Side-chain swaps in a minibinder against nitrogen regulatory protein P-II

The target is bacterial nitrogen regulatory protein P-II.

Target sequence: MKKIEAIIRSSHFYPVKDALHKIGIDFFTFQDVKGVGNQKSEKTIYRGQEYDLGSIARTKITIVASNDSVDEIINAILCSARTGEIGDGKIFISPIEQAIRIRSGERDITAL

Starting binder: NKLSEKIRIKALEIFAELIEANKGNKEFVRDIKNYKESFLMAYNYGDASSLLYLLKNLIEEFGNDPEIRKKLIELFFDIKEEAESQ

Computed backbone of the complex, before any changes:
Amino acid sequence: MKKIEAIIRSSHFYPVKDALHKIGIDFFTFQDVKGVGNQKSEKTIYRGQEYDLGSIARTKITIVASNDSVDEIINAILCSARTGEIGDGKIFISPIEQAIRIRSGERDITAL
Amino acid sequence: NKLSEKIRIKALEIFAELIEANKGNKEFVRDIKNYKESFLMAYNYGDASSLLYLLKNLIEEFGNDPEIRKKLIELFFDIKEEAESQ
Repeated sequence: MKKIEAIIRSSHFYPVKDALHKIGIDFFTFQDVKGVGNQKSEKTIYRGQEYDLGSIARTKITIVASNDSVDEIINAILCSARTGEIGDGKIFISPIEQAIRIRSGERDITAL
Repeated sequence: NKLSEKIRIKALEIFAELIEANKGNKEFVRDIKNYKESFLMAYNYGDASSLLYLLKNLIEEFGNDPEIRKKLIELFFDIKEEAESQ
């Protein structure tokens, strides 16, 4: 099993959700995140203080899936989230040692 | 589509105002247009929870103009009310 974490532009949330749905991925979590680095920096001065404006909203999508599904999920996210511009985000893949469904105690693939 | 045409019309008017207010910044205009496309997809599917999520992020990113922010918040609650009444 793998954990897939995708950081995408929040403006692309629904195209990504739709692409995942079309390949049968209907169960995942998402959350608001903020990042430093690739963010466009616009600065303004108001009353002698500097403020950062124009921060880009980011969404982190987290999916746990069987190894056989990982490439299909990556492709769905890439095709639906890519603009070709700086700030498109990143996908991180990590192993999952064990998954457990809280309701039933089912483990690994049956917990998914 | 469970949501009324009024929601779509109101949203399109707000997106037009956002684009006009940001026309000097091509990157902002592009991102606002992407929000509009995502909104319309979610609207066509009747996916109110996704609409509310998109609006929250749009307000945070582009809701600095008080008049536009007020309209976005009003739209948010109009959607929530329609969804809850169904």

All structures and binding effects here are computed, not measured.

Round 1. The swap is M to Y at binder position 41, in helix 2, where methionine packs against target Y14, P15 and D18. It sharply weakens the predicted interaction. No reliable pose emerges, perhaps because a rigid ring cannot fit where methionine bends.

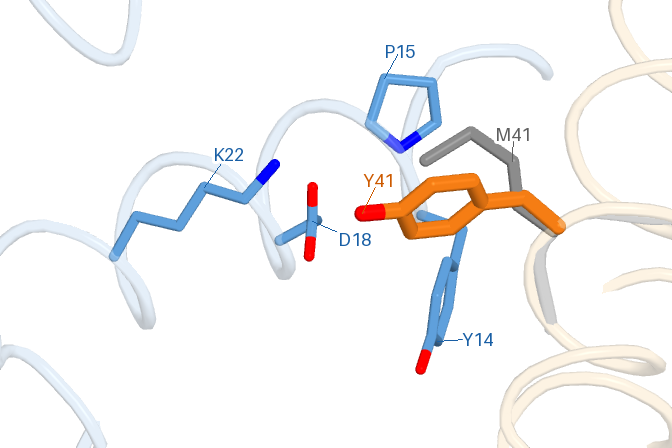
M to Y at 41, overlaid on the earlier pose near target Y14, P15 and D18, with the old side chain gray, the new one orange and target residues blue. Throughout, dashed lines are the polar contacts of just the one model drawn; the text goes by what most predictions agree on, which may be fewer bonds.

Round 2. Y to F at position 53 alters a helix 3 residue that rests on target F13, F30, D32 and T59, hydrogen bonding to the last two. After this swap, predicted affinity is about level with the working design, which stays. The pose shifts, and phenylalanine keeps the packing and adds target Q31. The hydroxyl seems dispensable.

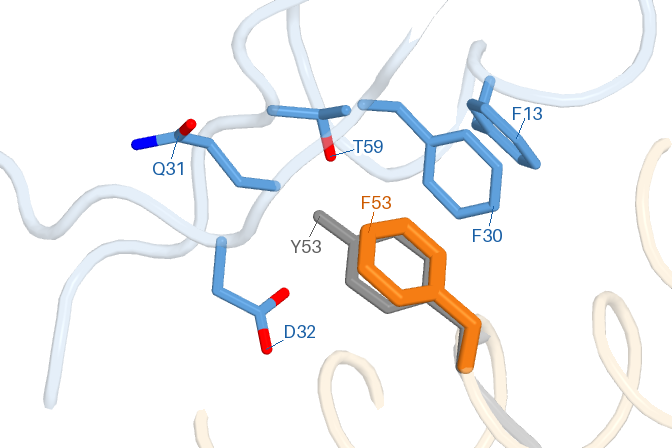
Y to F at 53, with target F13, F30, Q31, D32 and T59.

Round 3. S to T at position 38 changes a helix 2 serine that hydrogen bonds to the backbone of target S11. The model has the binder holding less tightly. Threonine keeps the bond and presses on target S11, Y14 and P15, but binder M41 and Y45 lose target D18, and binder D47 loses its hydrogen bond to target Y14. The extra methyl may nudge the helix away.

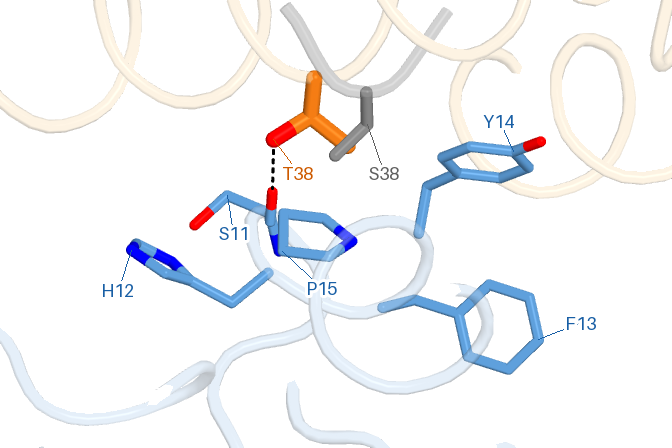
S to T at 38, with target S11, Y14 and P15.

Round 4. Two swaps go in: E to K at position 27, which grazes target I56, and S to A at position 38, the partner of target S11. The pair's predicted standing is far below the working design. No dependable pose forms. Losing the serine hydroxyl is a plausible cause, though the lysine could contribute.

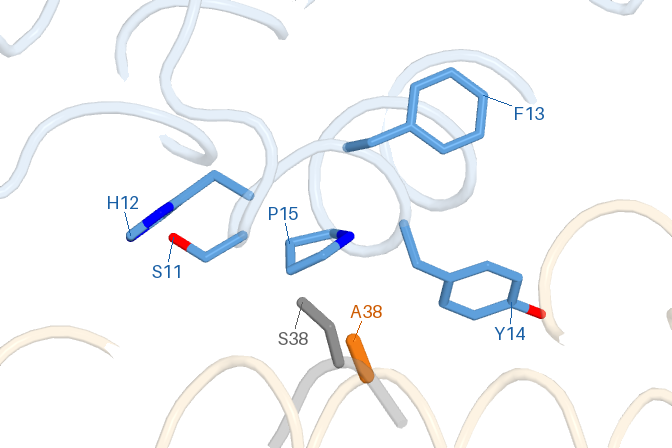
S to A at 38, with target S11 through P15.

Round 5. F to Y at position 76 alters a helix 4 residue with no steady target contact. The binder with this swap is predicted to outbind the working design, and replaces it. Tyrosine packs and hydrogen bonds with target Q49, while binder E61 loses target I56 and its bond to the target A57 backbone. The added hydroxyl likely gives the ring a polar foothold.

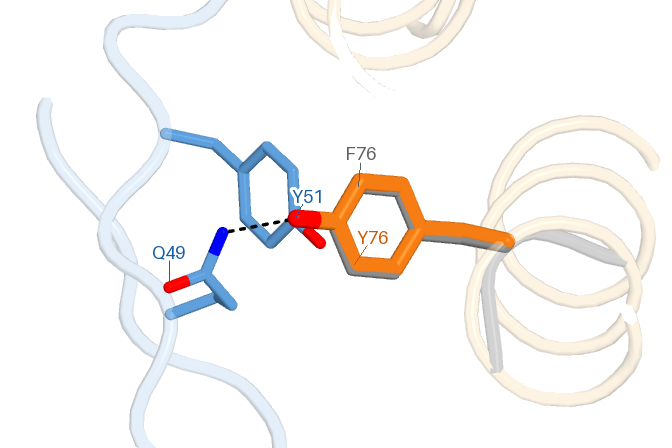
F to Y at 76, with target Q49 and Y51.

Round 6. D to E at position 47 comes with I to W at position 73. The loop aspartate packs and hydrogen bonds with target Y14 and forms a salt bridge with target K17; the isoleucine lies against target Y46 and Y51. Together the swaps weaken the predicted interaction. Glutamate keeps the packing and salt bridge but drops the hydrogen bond, and tryptophan finds no steady partner. Either loss could matter.

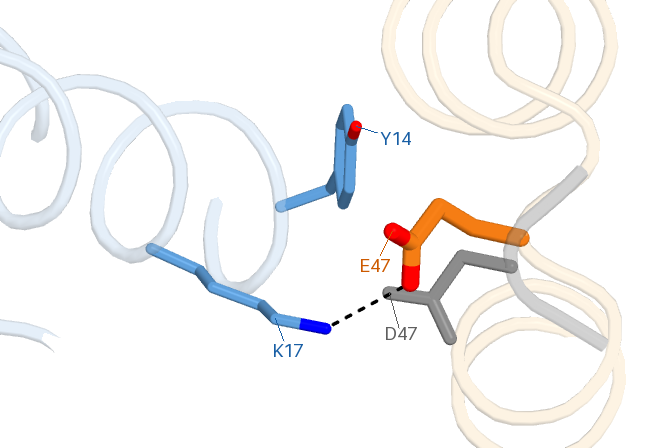
D to E at 47, with target Y14 and K17.

Round 7. E to L at position 61 replaces a helix 3 glutamate resting on target A57. Afterward the binder shows a large loss in predicted affinity. Leucine only brushes target L53 and A57, binder N57 leaves target S10 and A57, and binder D47 loses its hydrogen bond to target Y14. A branched, nonpolar side chain may unsettle this edge.

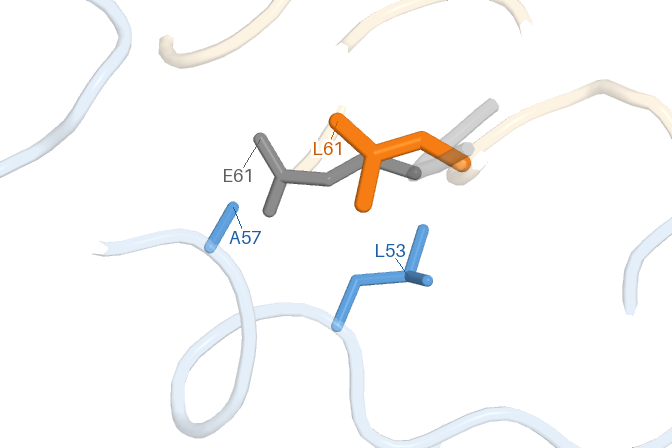
E to L at 61, with target L53 and A57.

Round 8. Y to W at position 53 enlarges the ring lying on target F13, F30, D32 and T59. The modelled binder holds far less tightly. Tryptophan touches the same residues phenylalanine did and likewise lacks tyrosine's hydrogen bonds, so contacts do not explain the drop. Its bulk may strain the fit.

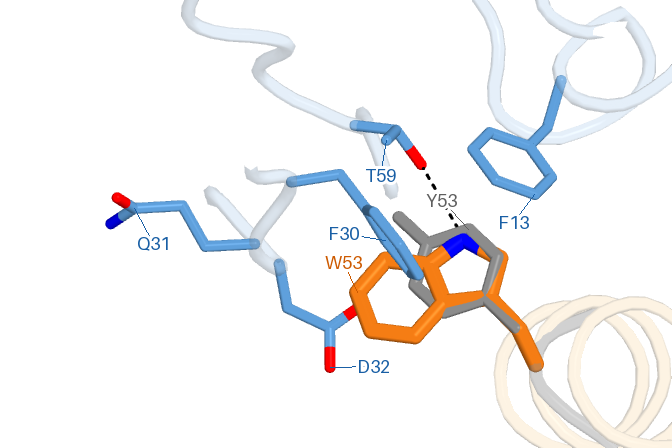
Y to W at 53, with target F13, F30, Q31, D32 and T59.

Round 9. F to N at position 28, which skims target Q39, joins E to I at position 61, which rests on target A57. In predicted binding, this pair stands far behind the working design. Asparagine has no steady contact; isoleucine still meets target A57, but binder N57 again loses target S10 and A57. The resemblance to round 7 points toward position 61 without isolating it.

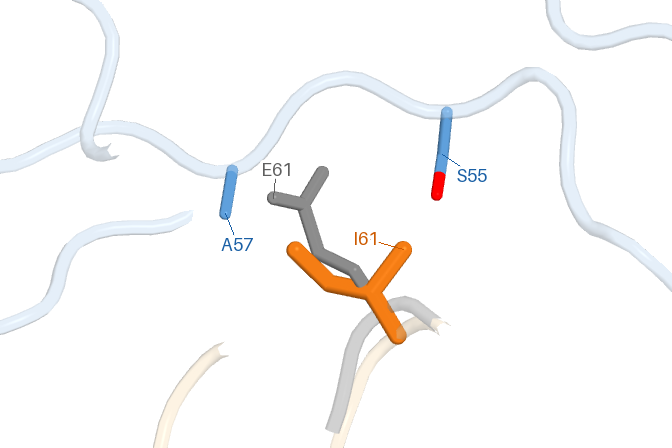
E to I at 61, with target S55 and A57.

Round 10. The swaps are M to L at position 41, over target Y14, P15 and D18, and E to D at position 60. That glutamate forms a salt bridge with target K34, packs on target Y51 and D52, and hydrogen bonds to the backbone at target D52 and G54. The binder with both falls far short of the working design in predicted affinity. The pose moves, leucine retains only target Y14, and aspartate has no steady contact. Both replacements may lack reach.

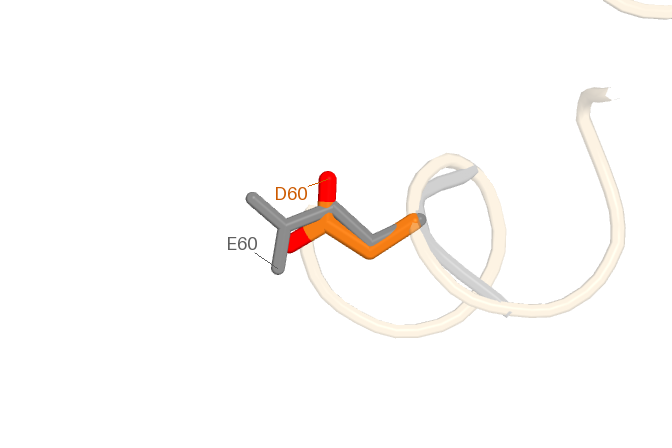
E to D at 60, with no target residue close enough to draw.

Round 11. S to V at position 38 again changes the side chain bonded to the target S11 backbone. It greatly weakens the computed interaction, and no trustworthy pose remains. Valine has threonine's shape without its hydroxyl, so the series suggests that this site needs a hydroxyl first and little bulk second.

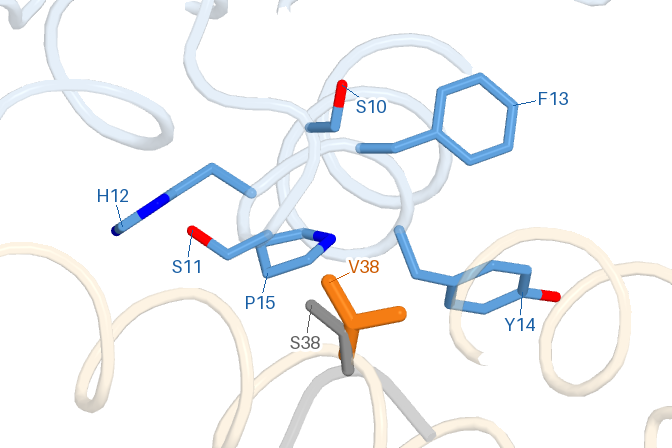
S to V at 38, overlaid on the earlier pose, with target S10 through P15.

Round 12. F to D at position 77 replaces a helix 4 ring lying against target R47 and Q49. After the swap, predicted affinity rises, and this becomes the working design. Aspartate forms a salt bridge with target R47, and binder K56 gains target Q49. A complementary charge apparently suits this arginine better than a ring does.

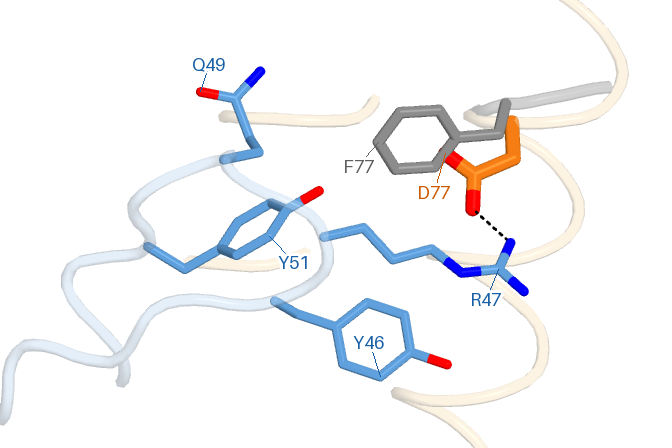
F to D at 77, with target R47 and Q49.

Round 13. R to E at position 30 reverses a helix 2 charge paired with target E85. The binder is expected to hold about as tightly, and the working design stays. Glutamate makes no steady contact, suggesting that the salt bridge adds little.

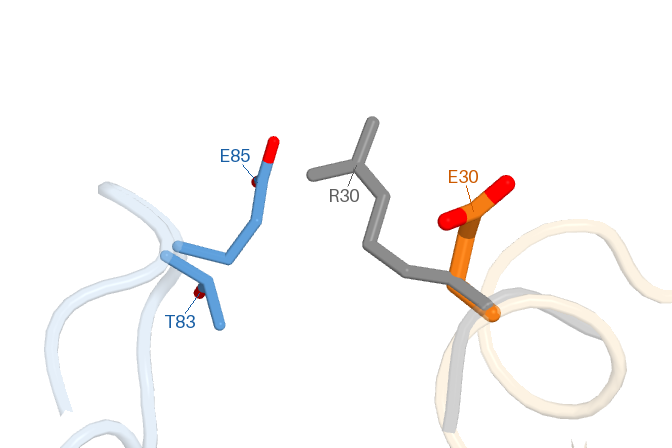
R to E at 30, with target T83 and E85.

Round 14. Y to K at position 45 accompanies I to R at position 73. The tyrosine packs on target Y14 and hydrogen bonds to target D18; the isoleucine touches target Y46 and Y51. Predicted binding is roughly level with the working design, so neither is kept. Lysine retains only target Y14, and arginine has no steady partner. New contacts, including a salt bridge from binder D65 to target R47, may offset losses here and elsewhere.

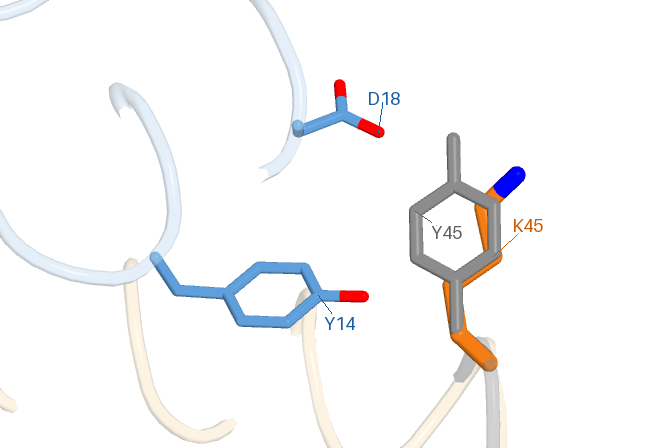
Y to K at 45, with target Y14 and D18.

Round 15. N to A at position 34, which lies against target H12, comes with E to D at position 74, which has no steady contact. The binder with both is predicted to outbind the working design, and both carry forward. Alanine settles against target S11, while aspartate just reaches target Y46 and R47. A closer fit for helix 2 or an acid near the arginine could help; the two cannot be separated.

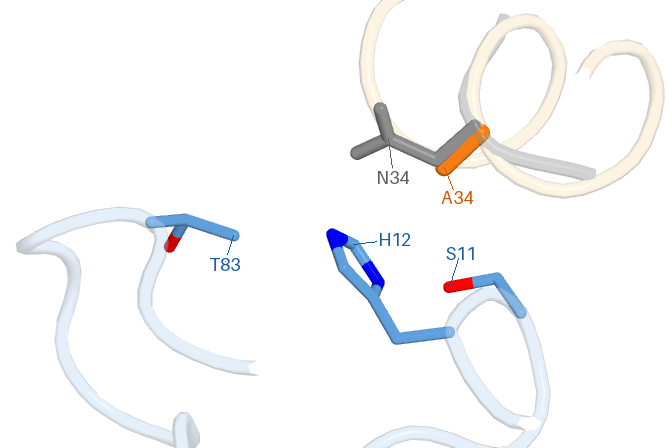
N to A at 34, with target S11 and H12.

Round 16. N to H at position 1, which has no steady contact, joins E to Q at position 61, which packs on target A57 and now hydrogen bonds to its backbone again. The pair weakens the predicted interaction and is dropped. Histidine finds no partner, and glutamine only grazes target S55 and A57. Every replacement tried at 61 removes the charge and accompanies a loss, suggesting that the carboxylate matters.

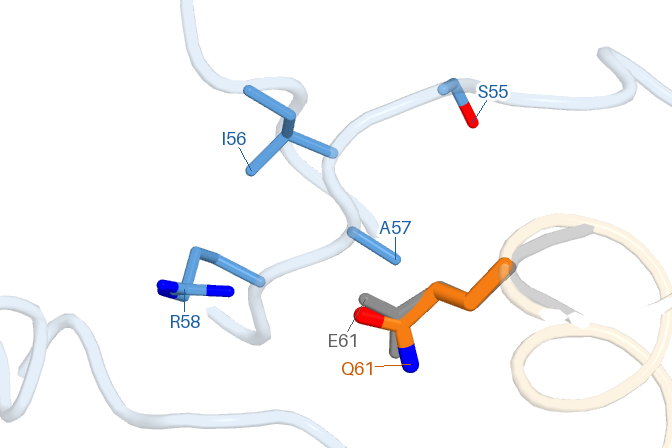
E to Q at 61, with target S55 and A57.

The best design comes from round 15 and carries A34, D74, Y76 and D77. Its predicted binding is far better than the start's, and its interface is modelled with confidence.

Final binder: NKLSEKIRIKALEIFAELIEANKGNKEFVRDIKAYKESFLMAYNYGDASSLLYLLKNLIEEFGNDPEIRKKLIDLYDDIKEEAESQ

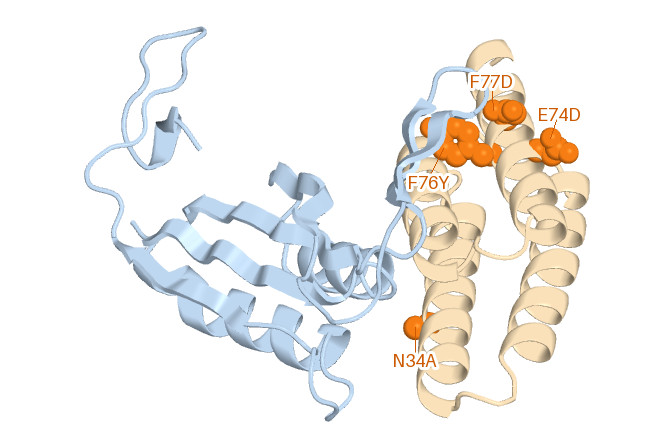
The final complex, with the target pale blue, the binder pale orange and side chains that differ from the start as orange spheres.

For this target, the predictions favor a small hydroxyl at binder position 38 for the target S11 backbone, flexible methionine at 41 over target Y14 and P15, and tyrosine or phenylalanine at 53 against target F13 and F30. They favor glutamate at 61 beside target A57 and aspartate at 77 facing target R47. Tyrosine at 76 helps in the model, although its contact with target Q49 is not a steady feature of the final complex.

Paired swaps give more tentative support to binder D47 by target Y14 and K17, E60 reaching target K34, and A34 together with D74. Binder position 30 appears tolerant, as do 45 and 73 when changed together. The predictions disfavor extra bulk or a missing hydroxyl at 38, tyrosine at 41, tryptophan at 53 and uncharged replacements at 61.